The target, an NlpC/P60 family protein from Priestia megaterium: MRYIFSYHKDIQVGDLMFFQDTHRPGISHVEIYSGNNQMIQASRTDTEEVRINYLSYNFYTEKFAGTRRVRNLIIPKSIPVVKEATDLLNVPYQSGVTSPQGFDTGGFVQYVYKQIGINLPRYRKDML

The starting design, an 83-residue minibinder: MAFSPRQRRNFILLVTFSANEAEDPEIRAGFAELIAELERMSGEELYEYQQAVDEATEELMGGSPYAIYEGAMERFKARRAAQ

The predicted pose of the binder on its target:
Amino acid sequence: MRYIFSYHKDIQVGDLMFFQDTHRPGISHVEIYSGNNQMIQASRTDTEEVRINYLSYNFYTEKFAGTRRVRNLIIPKSIPVVKEATDLLNVPYQSGVTSPQGFDTGGFVQYVYKQIGINLPRYRKDML
Amino acid sequence: MAFSPRQRRNFILLVTFSANEAEDPEIRAGFAELIAELERMSGEELYEYQQAVDEATEELMGGSPYAIYEGAMERFKARRAAQ
Repeated sequence: MRYIFSYHKDIQVGDLMFFQDTHRPGISHVEIYSGNNQMIQASRTDTEEVRINYLSYNFYTEKFAGTRRVRNLIIPKSIPVVKEATDLLNVPYQSGVTSPQGFDTGGFVQYVYKQIGINLPRYRKDML
Repeated sequence: MAFSPRQRRNFILLVTFSANEAEDPEIRAGFAELIAELERMSGEELYEYQQAVDEATEELMGGSPYAIYEGAMERFKARRAAQ
């Protein structure tokens, strides 16, 4: 599972951003980096939908736990990932769901990458 | 209130990600100077700077990362000068 990911010192669009100790202890949140300090994720709080978040906010600085990149993914191939994620803005958050009608955080990431032919693990712990 | 060592490390790392993403050499140089200033801040100053970053983020949503962090620095310095 983890061998489909690699570690990098920089950040690029499509990278998975992990956060800890949000609504539960441990790795509790994952987002897709979309460039320019922006991320896209199925949000459990606030609007309860797929939305854009800003990495510069204190909440993300405090909770940041690391990044992962799909092995051998280069920037031109990562642009379709961000496009697929952006096309899902405002889709409702639904716990335990992976569908274009609703997502939880892990399901959203898995669905987006599946649209470009990459099968990611369902659970955040298996993406690390 | 003050940043913990972990919060300081995370904050500097995330600003460094933004610096490395920048392609313009002048922006990269600006980030280097900004990061050097952040490295000299106390945990209390970093906490106050982060509050200015939150405000700049809210005002400049969709703006460049450099504009957000530099705008926050201007706010932070103005507030400190008024104390």

Binder helix 1 lay across target D10, I11, Y33 and the stretch from T61 to F64. Helix 3 followed target Y54 to N58, and helix 4 reached the target loop at N36 and N37. All structures were computed, and all binding outcomes were predictions drawn from those models rather than measurements. Each variant was built on and compared with the baseline, the best design so far. Residues are the binder's unless identified as the target's.

## Variant 1

V53I/D54R/E58W/Y69F was far inferior to the starting design by the score. D54 had hydrogen bonded to the backbone of target N58, and E58 to target Y57, but neither replacement kept its bond. F69, lacking the hydroxyl, lost its bond to target N37. This broad loss of polar contacts probably explained the result.

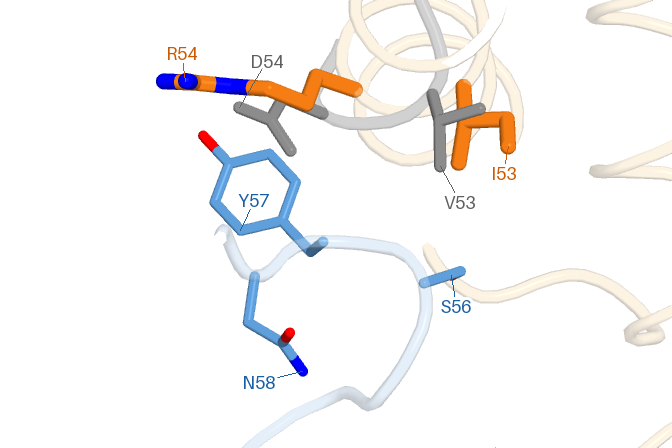
D54R and V53I near target S56, Y57 and N58, with old side chains gray, new ones orange and target residues blue. Here and below, any dashes link polar atoms that lie close in one sampled model; the text follows the consensus of the predictions, so the two can differ.

## Variant 2

F17W/E48Q/E58N/M61R came out ahead in the prediction, and all four mutations entered the baseline. W17 kept phenylalanine's packing against target D10, I11 and F64, reached target T67, and hydrogen bonded to the backbone of target K9. The larger indole, with its NH donor, plausibly suited this site, although it was not tested alone. N58 both bonded to and rested against target Y57, R61 still lay on target Y54, and Q48 stayed outside the interface.

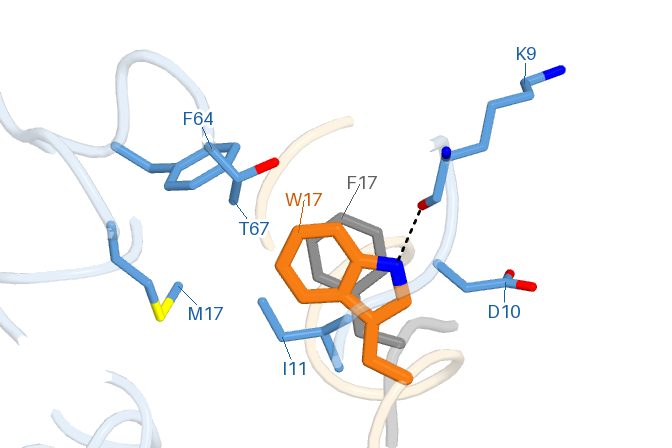
F17W among target K9, D10, I11, M17, F64 and T67.

## Variant 3

D54E/T57M was predicted to be severely damaging. The binder could not be placed reliably, leaving only the old contacts to interpret. D54 had bonded to the backbone of target N58, and T57 to target S56, at distances that longer side chains may have overshot.

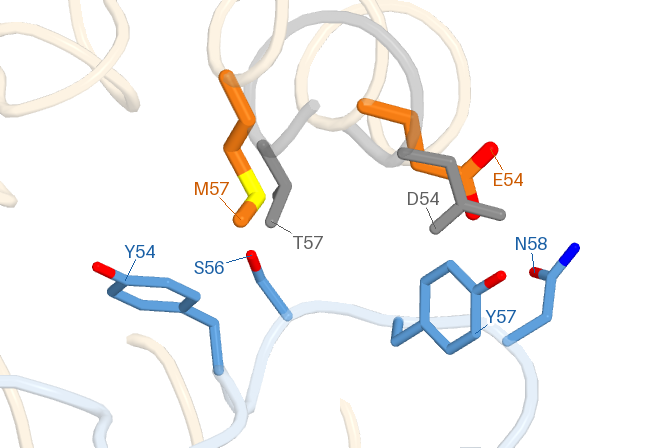
T57M and D54E beside target Y54, S56, Y57 and N58.

## Variant 4

L13Y/W17M/N58F/R61Y underperformed badly in silico. M17 lost tryptophan's contacts with target K9, F64 and T67, and F58 could not hydrogen bond to target Y57. Y13 picked up the backbone bond to target K9 and Y61 stayed against target Y54, apparently without making up for those losses.

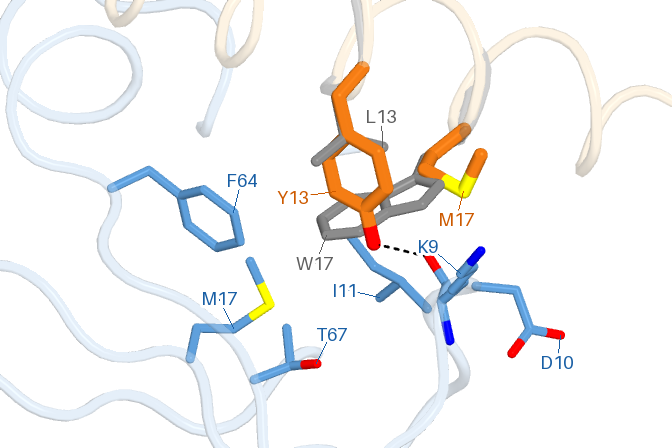
W17M and L13Y near target K9, D10, I11 and F64.

## Variant 5

With E21Q/Q50Y/V53L/P65K, the design was predicted to bind far more weakly. No dependable complex emerged. In the baseline, E21 had bonded to target Y33 and the target N36 backbone, and Q50 to target S56 and T61, so polar anchors on separate helices may have failed together.

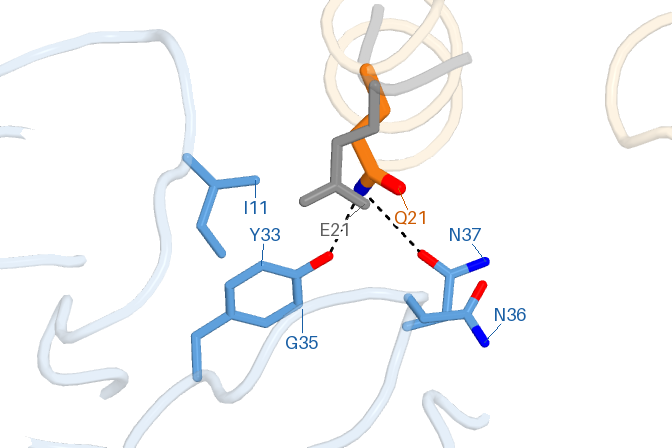
E21Q beside target I11, Y33, G35, N36 and N37.

## Variant 6

E21I/T57D came out far behind in the prediction, and its binding mode was uncertain. Isoleucine could not supply glutamate's hydrogen bonds, while aspartate put a charge where threonine had rested against target Y54 and Y57. Either mutation could have been responsible.

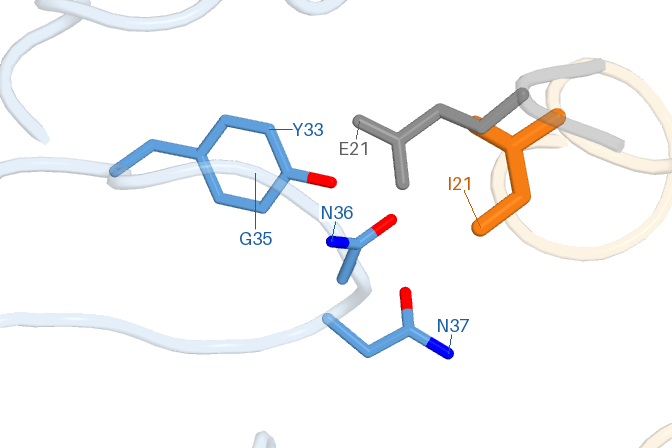
E21I near target Y33, G35, N36 and N37.

## Variant 7

F11L/S18N outperformed the baseline in silico, and both mutations were carried forward. On helix 1, N18 kept serine's hydrogen bond to target N37 and also packed against it, whereas L11 only grazed target T61, where phenylalanine had rested. A closer fit between the asparagines may have helped, but the mutations were not separated.

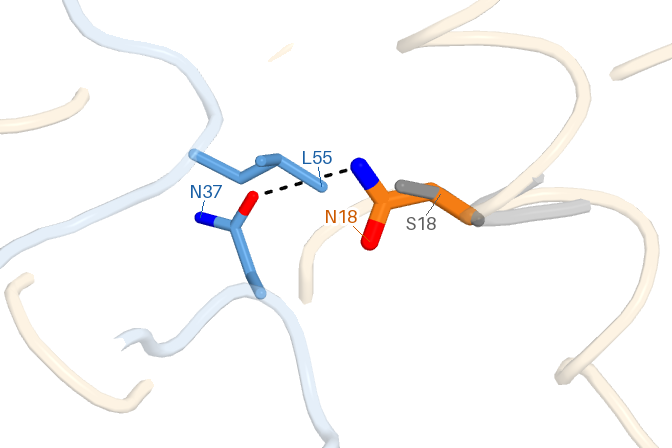
S18N alongside target N37 and L55.

## Variant 8

R6P/L13R/W17F/E21Q was greatly inferior by the score and gave no trustworthy placement. Proline removed the side chain that had bonded to the backbone of target E62 and F64, and phenylalanine removed the donor to target K9. Helix 1 had probably lost its hold at several points.

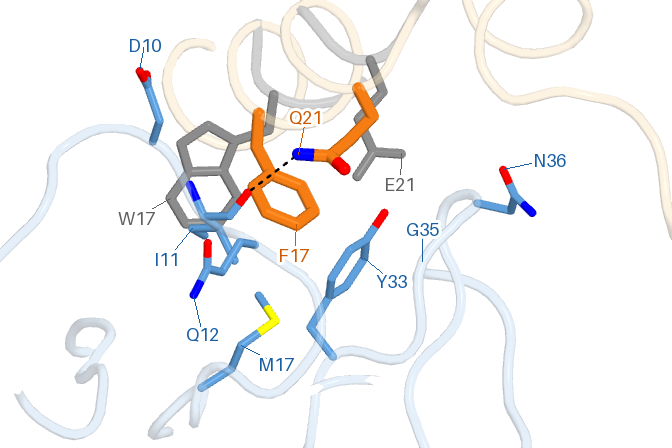
W17F and E21Q near target D10, I11, M17, Y33 and N36.

## Variant 9

The prediction put W17V/E21I far behind. W17 had by now spanned target K9, D10, I11, M17, F64 and T67, but valine reached only target I11. I21 lost the bonds to target Y33 and N36. These branched aliphatic residues seemed to lack both the reach and the polarity of the originals.

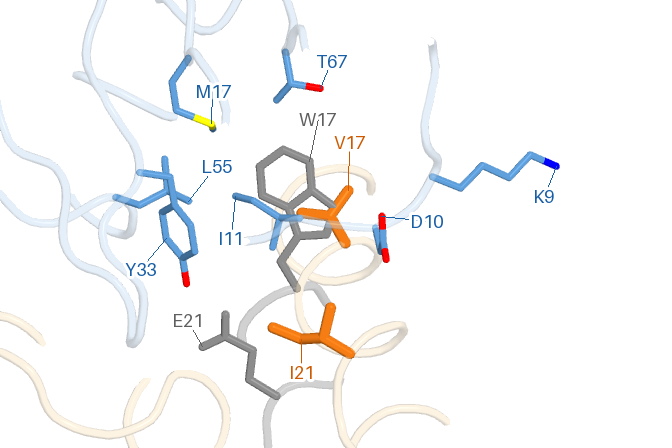
W17V and E21I among target K9, D10, I11, Y33 and T67.

## Variant 10

L11M/R61Q was predicted to bind more weakly. M11 brushed target T61 as leucine had, and Q61 still lay against target Y54. Elsewhere W17 lost its packing with target D10, but the contacts offered no clear explanation.

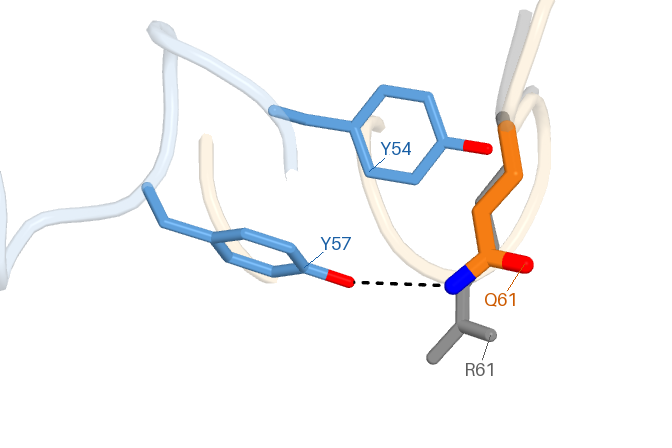
R61Q beside target Y54 and Y57.

## Variant 11

R6H/L13Y/E21R/R61G underperformed by a wide margin in silico. H6 bonded to the backbone of target F64 but no longer to target E62, the charge reversal at 21 lost the bonds to target Y33 and N36, and G61 scarcely met target Y54. Y13 took over the bond to target K9 while W17 lost target F64 and T67, suggesting that the neighbouring aromatics competed for space.

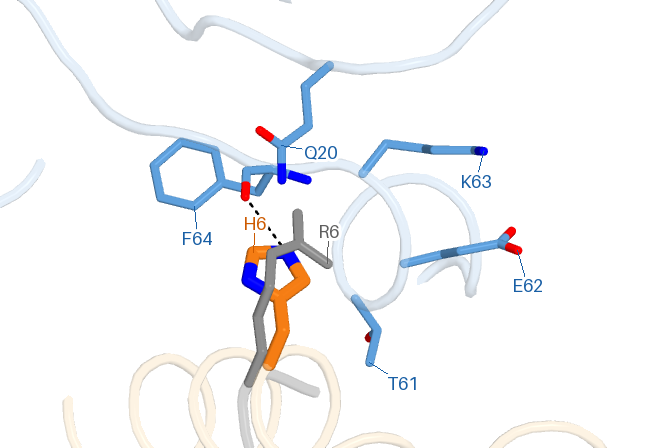
R6H near target Q20, T61, E62, K63 and F64.

## Variant 12

Q50N/R61P was predicted to be highly damaging. Shorter by a methylene, N50 bonded to target N58 instead of bridging target S56 and T61, which suggested that length mattered here. In the loop, P61 lost contact with target Y54 and may also have constrained the backbone unfavorably.

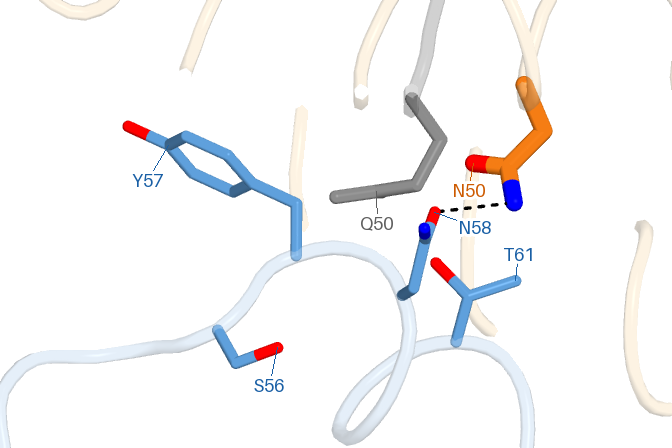
Q50N beside target S56, Y57, N58 and T61.

## Variant 13

R6K/L11S fell far behind in the prediction. Lysine kept the charge but lost the backbone bonds to target E62 and F64, hinting that the geometry of arginine's guanidinium mattered. S11 met target Y57, while W17 lost its packing with target D10 and R61 with target Y54.

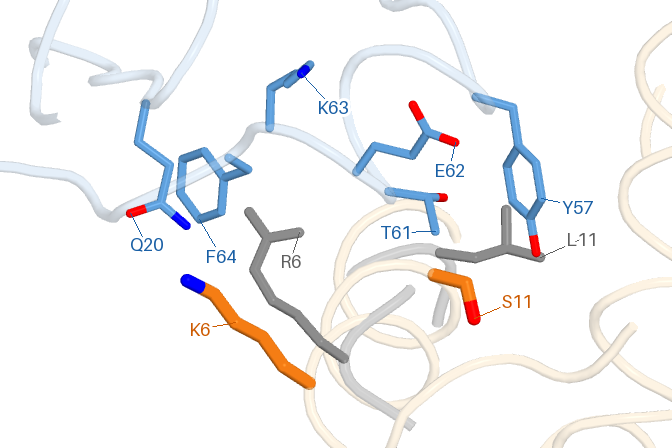
R6K and L11S near target Q20, Y57, T61, E62 and F64.

## Variant 14

By the score, D54F/G62S was much inferior. F54 lay against target N58 but could not accept the backbone hydrogen bond as aspartate had, and nearby Q50 lost its bond to target T61. Position 62 made little contact before or after, making D54F the likelier cause, though the loop may have needed glycine's flexibility.

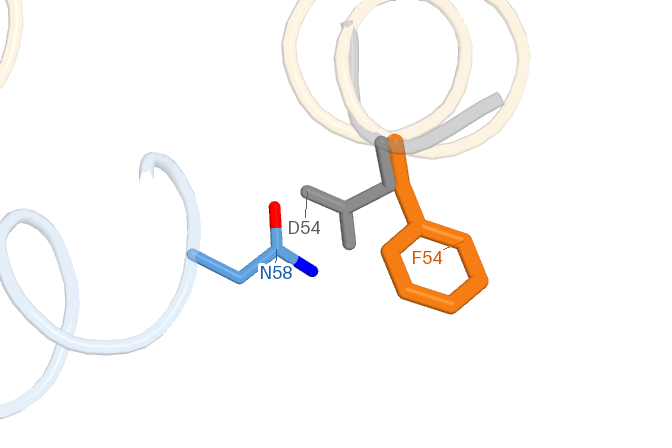
D54F at target N58, with the old binder laid onto the new pose.

## Variant 15

Far weaker binding was predicted for T57S/Y69I. Despite keeping a hydroxyl, S57 held none of threonine's contacts with target Y54, S56 and Y57, so the methyl group may have helped seat helix 3. I69 met target Y57 rather than target S56, and altered contacts along helix 1 suggested a wider shift.

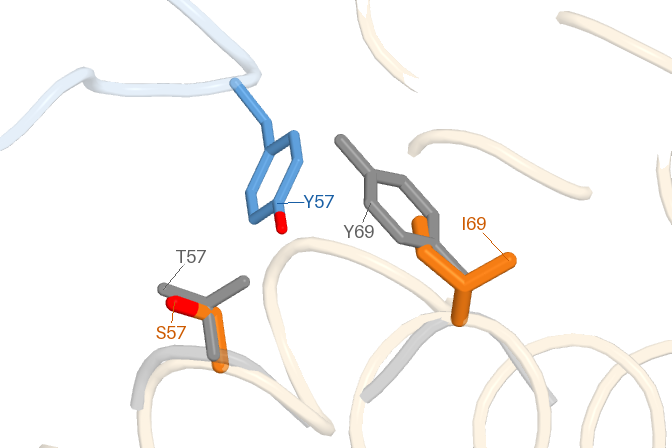
T57S and Y69I near target Y57, with the old binder superimposed on the new pose.

## Variant 16

N58P/E70G strongly underperformed in silico. P58 lost asparagine's bond and packing with target Y57, and Q50, D54 and T57 also lost contacts, consistent with proline distorting helix 3. Position 70 stayed off the interface, although glycine could have destabilized helix 4.

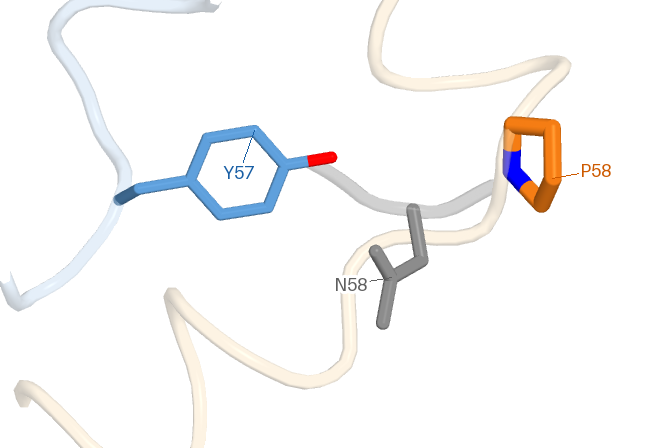
N58P beside target Y57.

## Variant 17

L13M/V53I was predicted to be tolerated, finishing about level with the baseline, which was retained. M13 still rested on target F64 and I53 on target S56, though N10 lost its bond to the target F64 backbone. Similar hydrophobic side chains apparently served about equally well here.

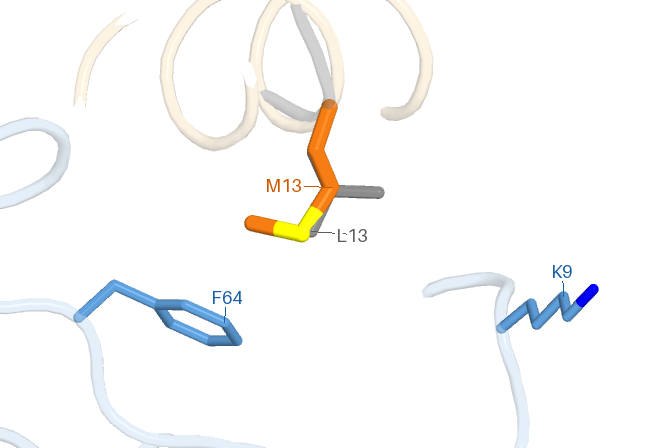
L13M near target K9 and F64.

## Variant 18

R6I/E21Q/Q50Y/Y69R came out far behind in the prediction. The complex was too uncertain for new contacts to be read. R6, E21 and Q50 had all bonded to the target backbone, and replacing them together probably removed much of what oriented the binder.

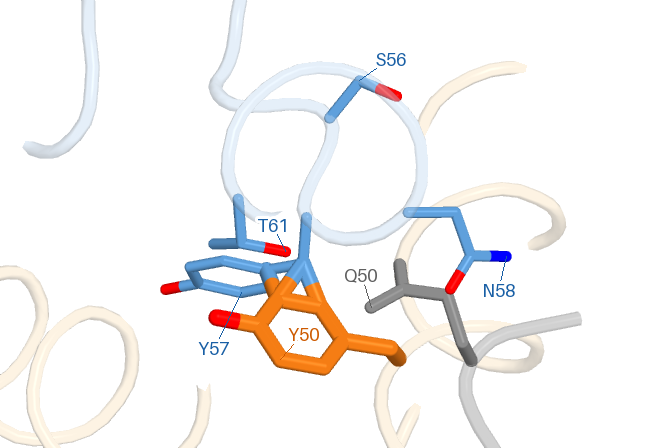
Q50Y alongside target S56, Y57, N58 and T61.

## Variant 19

N10F/L14W was predicted to be very damaging. N10 had bonded to the backbone of target T61 and F64, with L14 nestled against target L55, Y60 and T61. The binder now adopted a different pose, with F10 against target D15, L16 and F18, and W14 near target V109 and L120. The original site probably could not accommodate the bulkier pair.

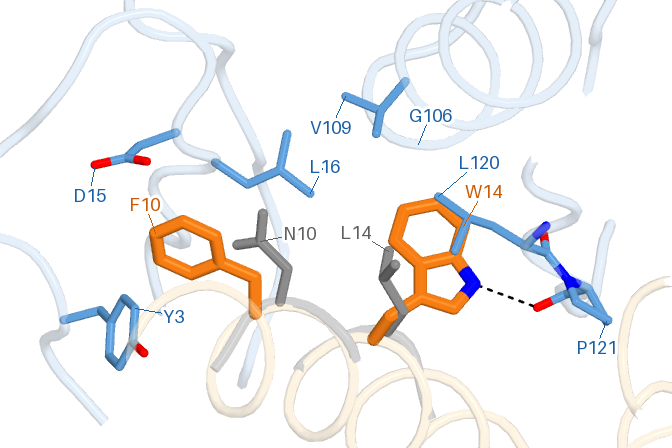
L14W and N10F near target D15, L16, V109 and L120, with the old binder laid onto the new pose.

## What the predictions favored

The best design was variant 7, which carried F11L/F17W/S18N/E48Q/E58N/M61R relative to the start. It was far superior to the starting design by the score, and its interface was confidently predicted.

Its sequence: MAFSPRQRRNLILLVTWNANEAEDPEIRAGFAELIAELERMSGEELYQYQQAVDEATNELRGGSPYAIYEGAMERFKARRAAQ

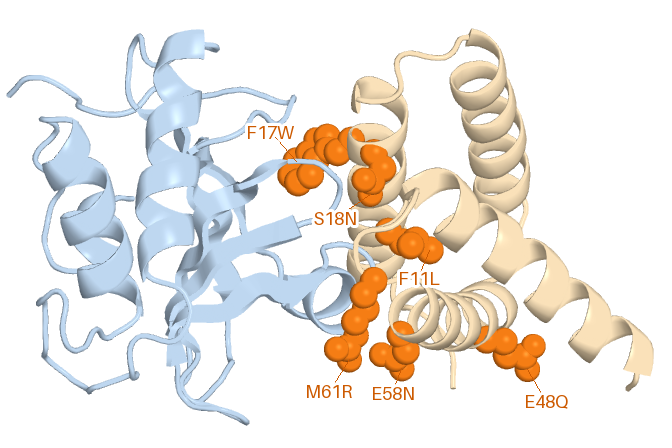
The final complex, with the target pale blue, the binder pale orange and side chains that differ from the start as orange spheres.

Because every variant combined mutations, preferences at single positions remained inferences. On helix 1, the predictions favored a large aromatic with a hydrogen bond donor, W17, against the patch around target I11 and F64. Around it they favored R6 and N10 bonding to the target backbone between T61 and F64, a moderately sized hydrophobe at 14, an amide at 18 facing target N37, and glutamate at 21 for target Y33 and N36.

On helix 3, they favored polar residues of suitable length and shape, Q50, D54, T57 and N58, along the segment around target S56 and Y57, followed by R61 against target Y54. Positions 13 and 53 accepted conservative hydrophobic exchanges. The predictions argued against replacing the polar anchors, even with close relatives, and against shrinking W17, placing bulky aromatics at 10 and 14, or introducing proline at the interface.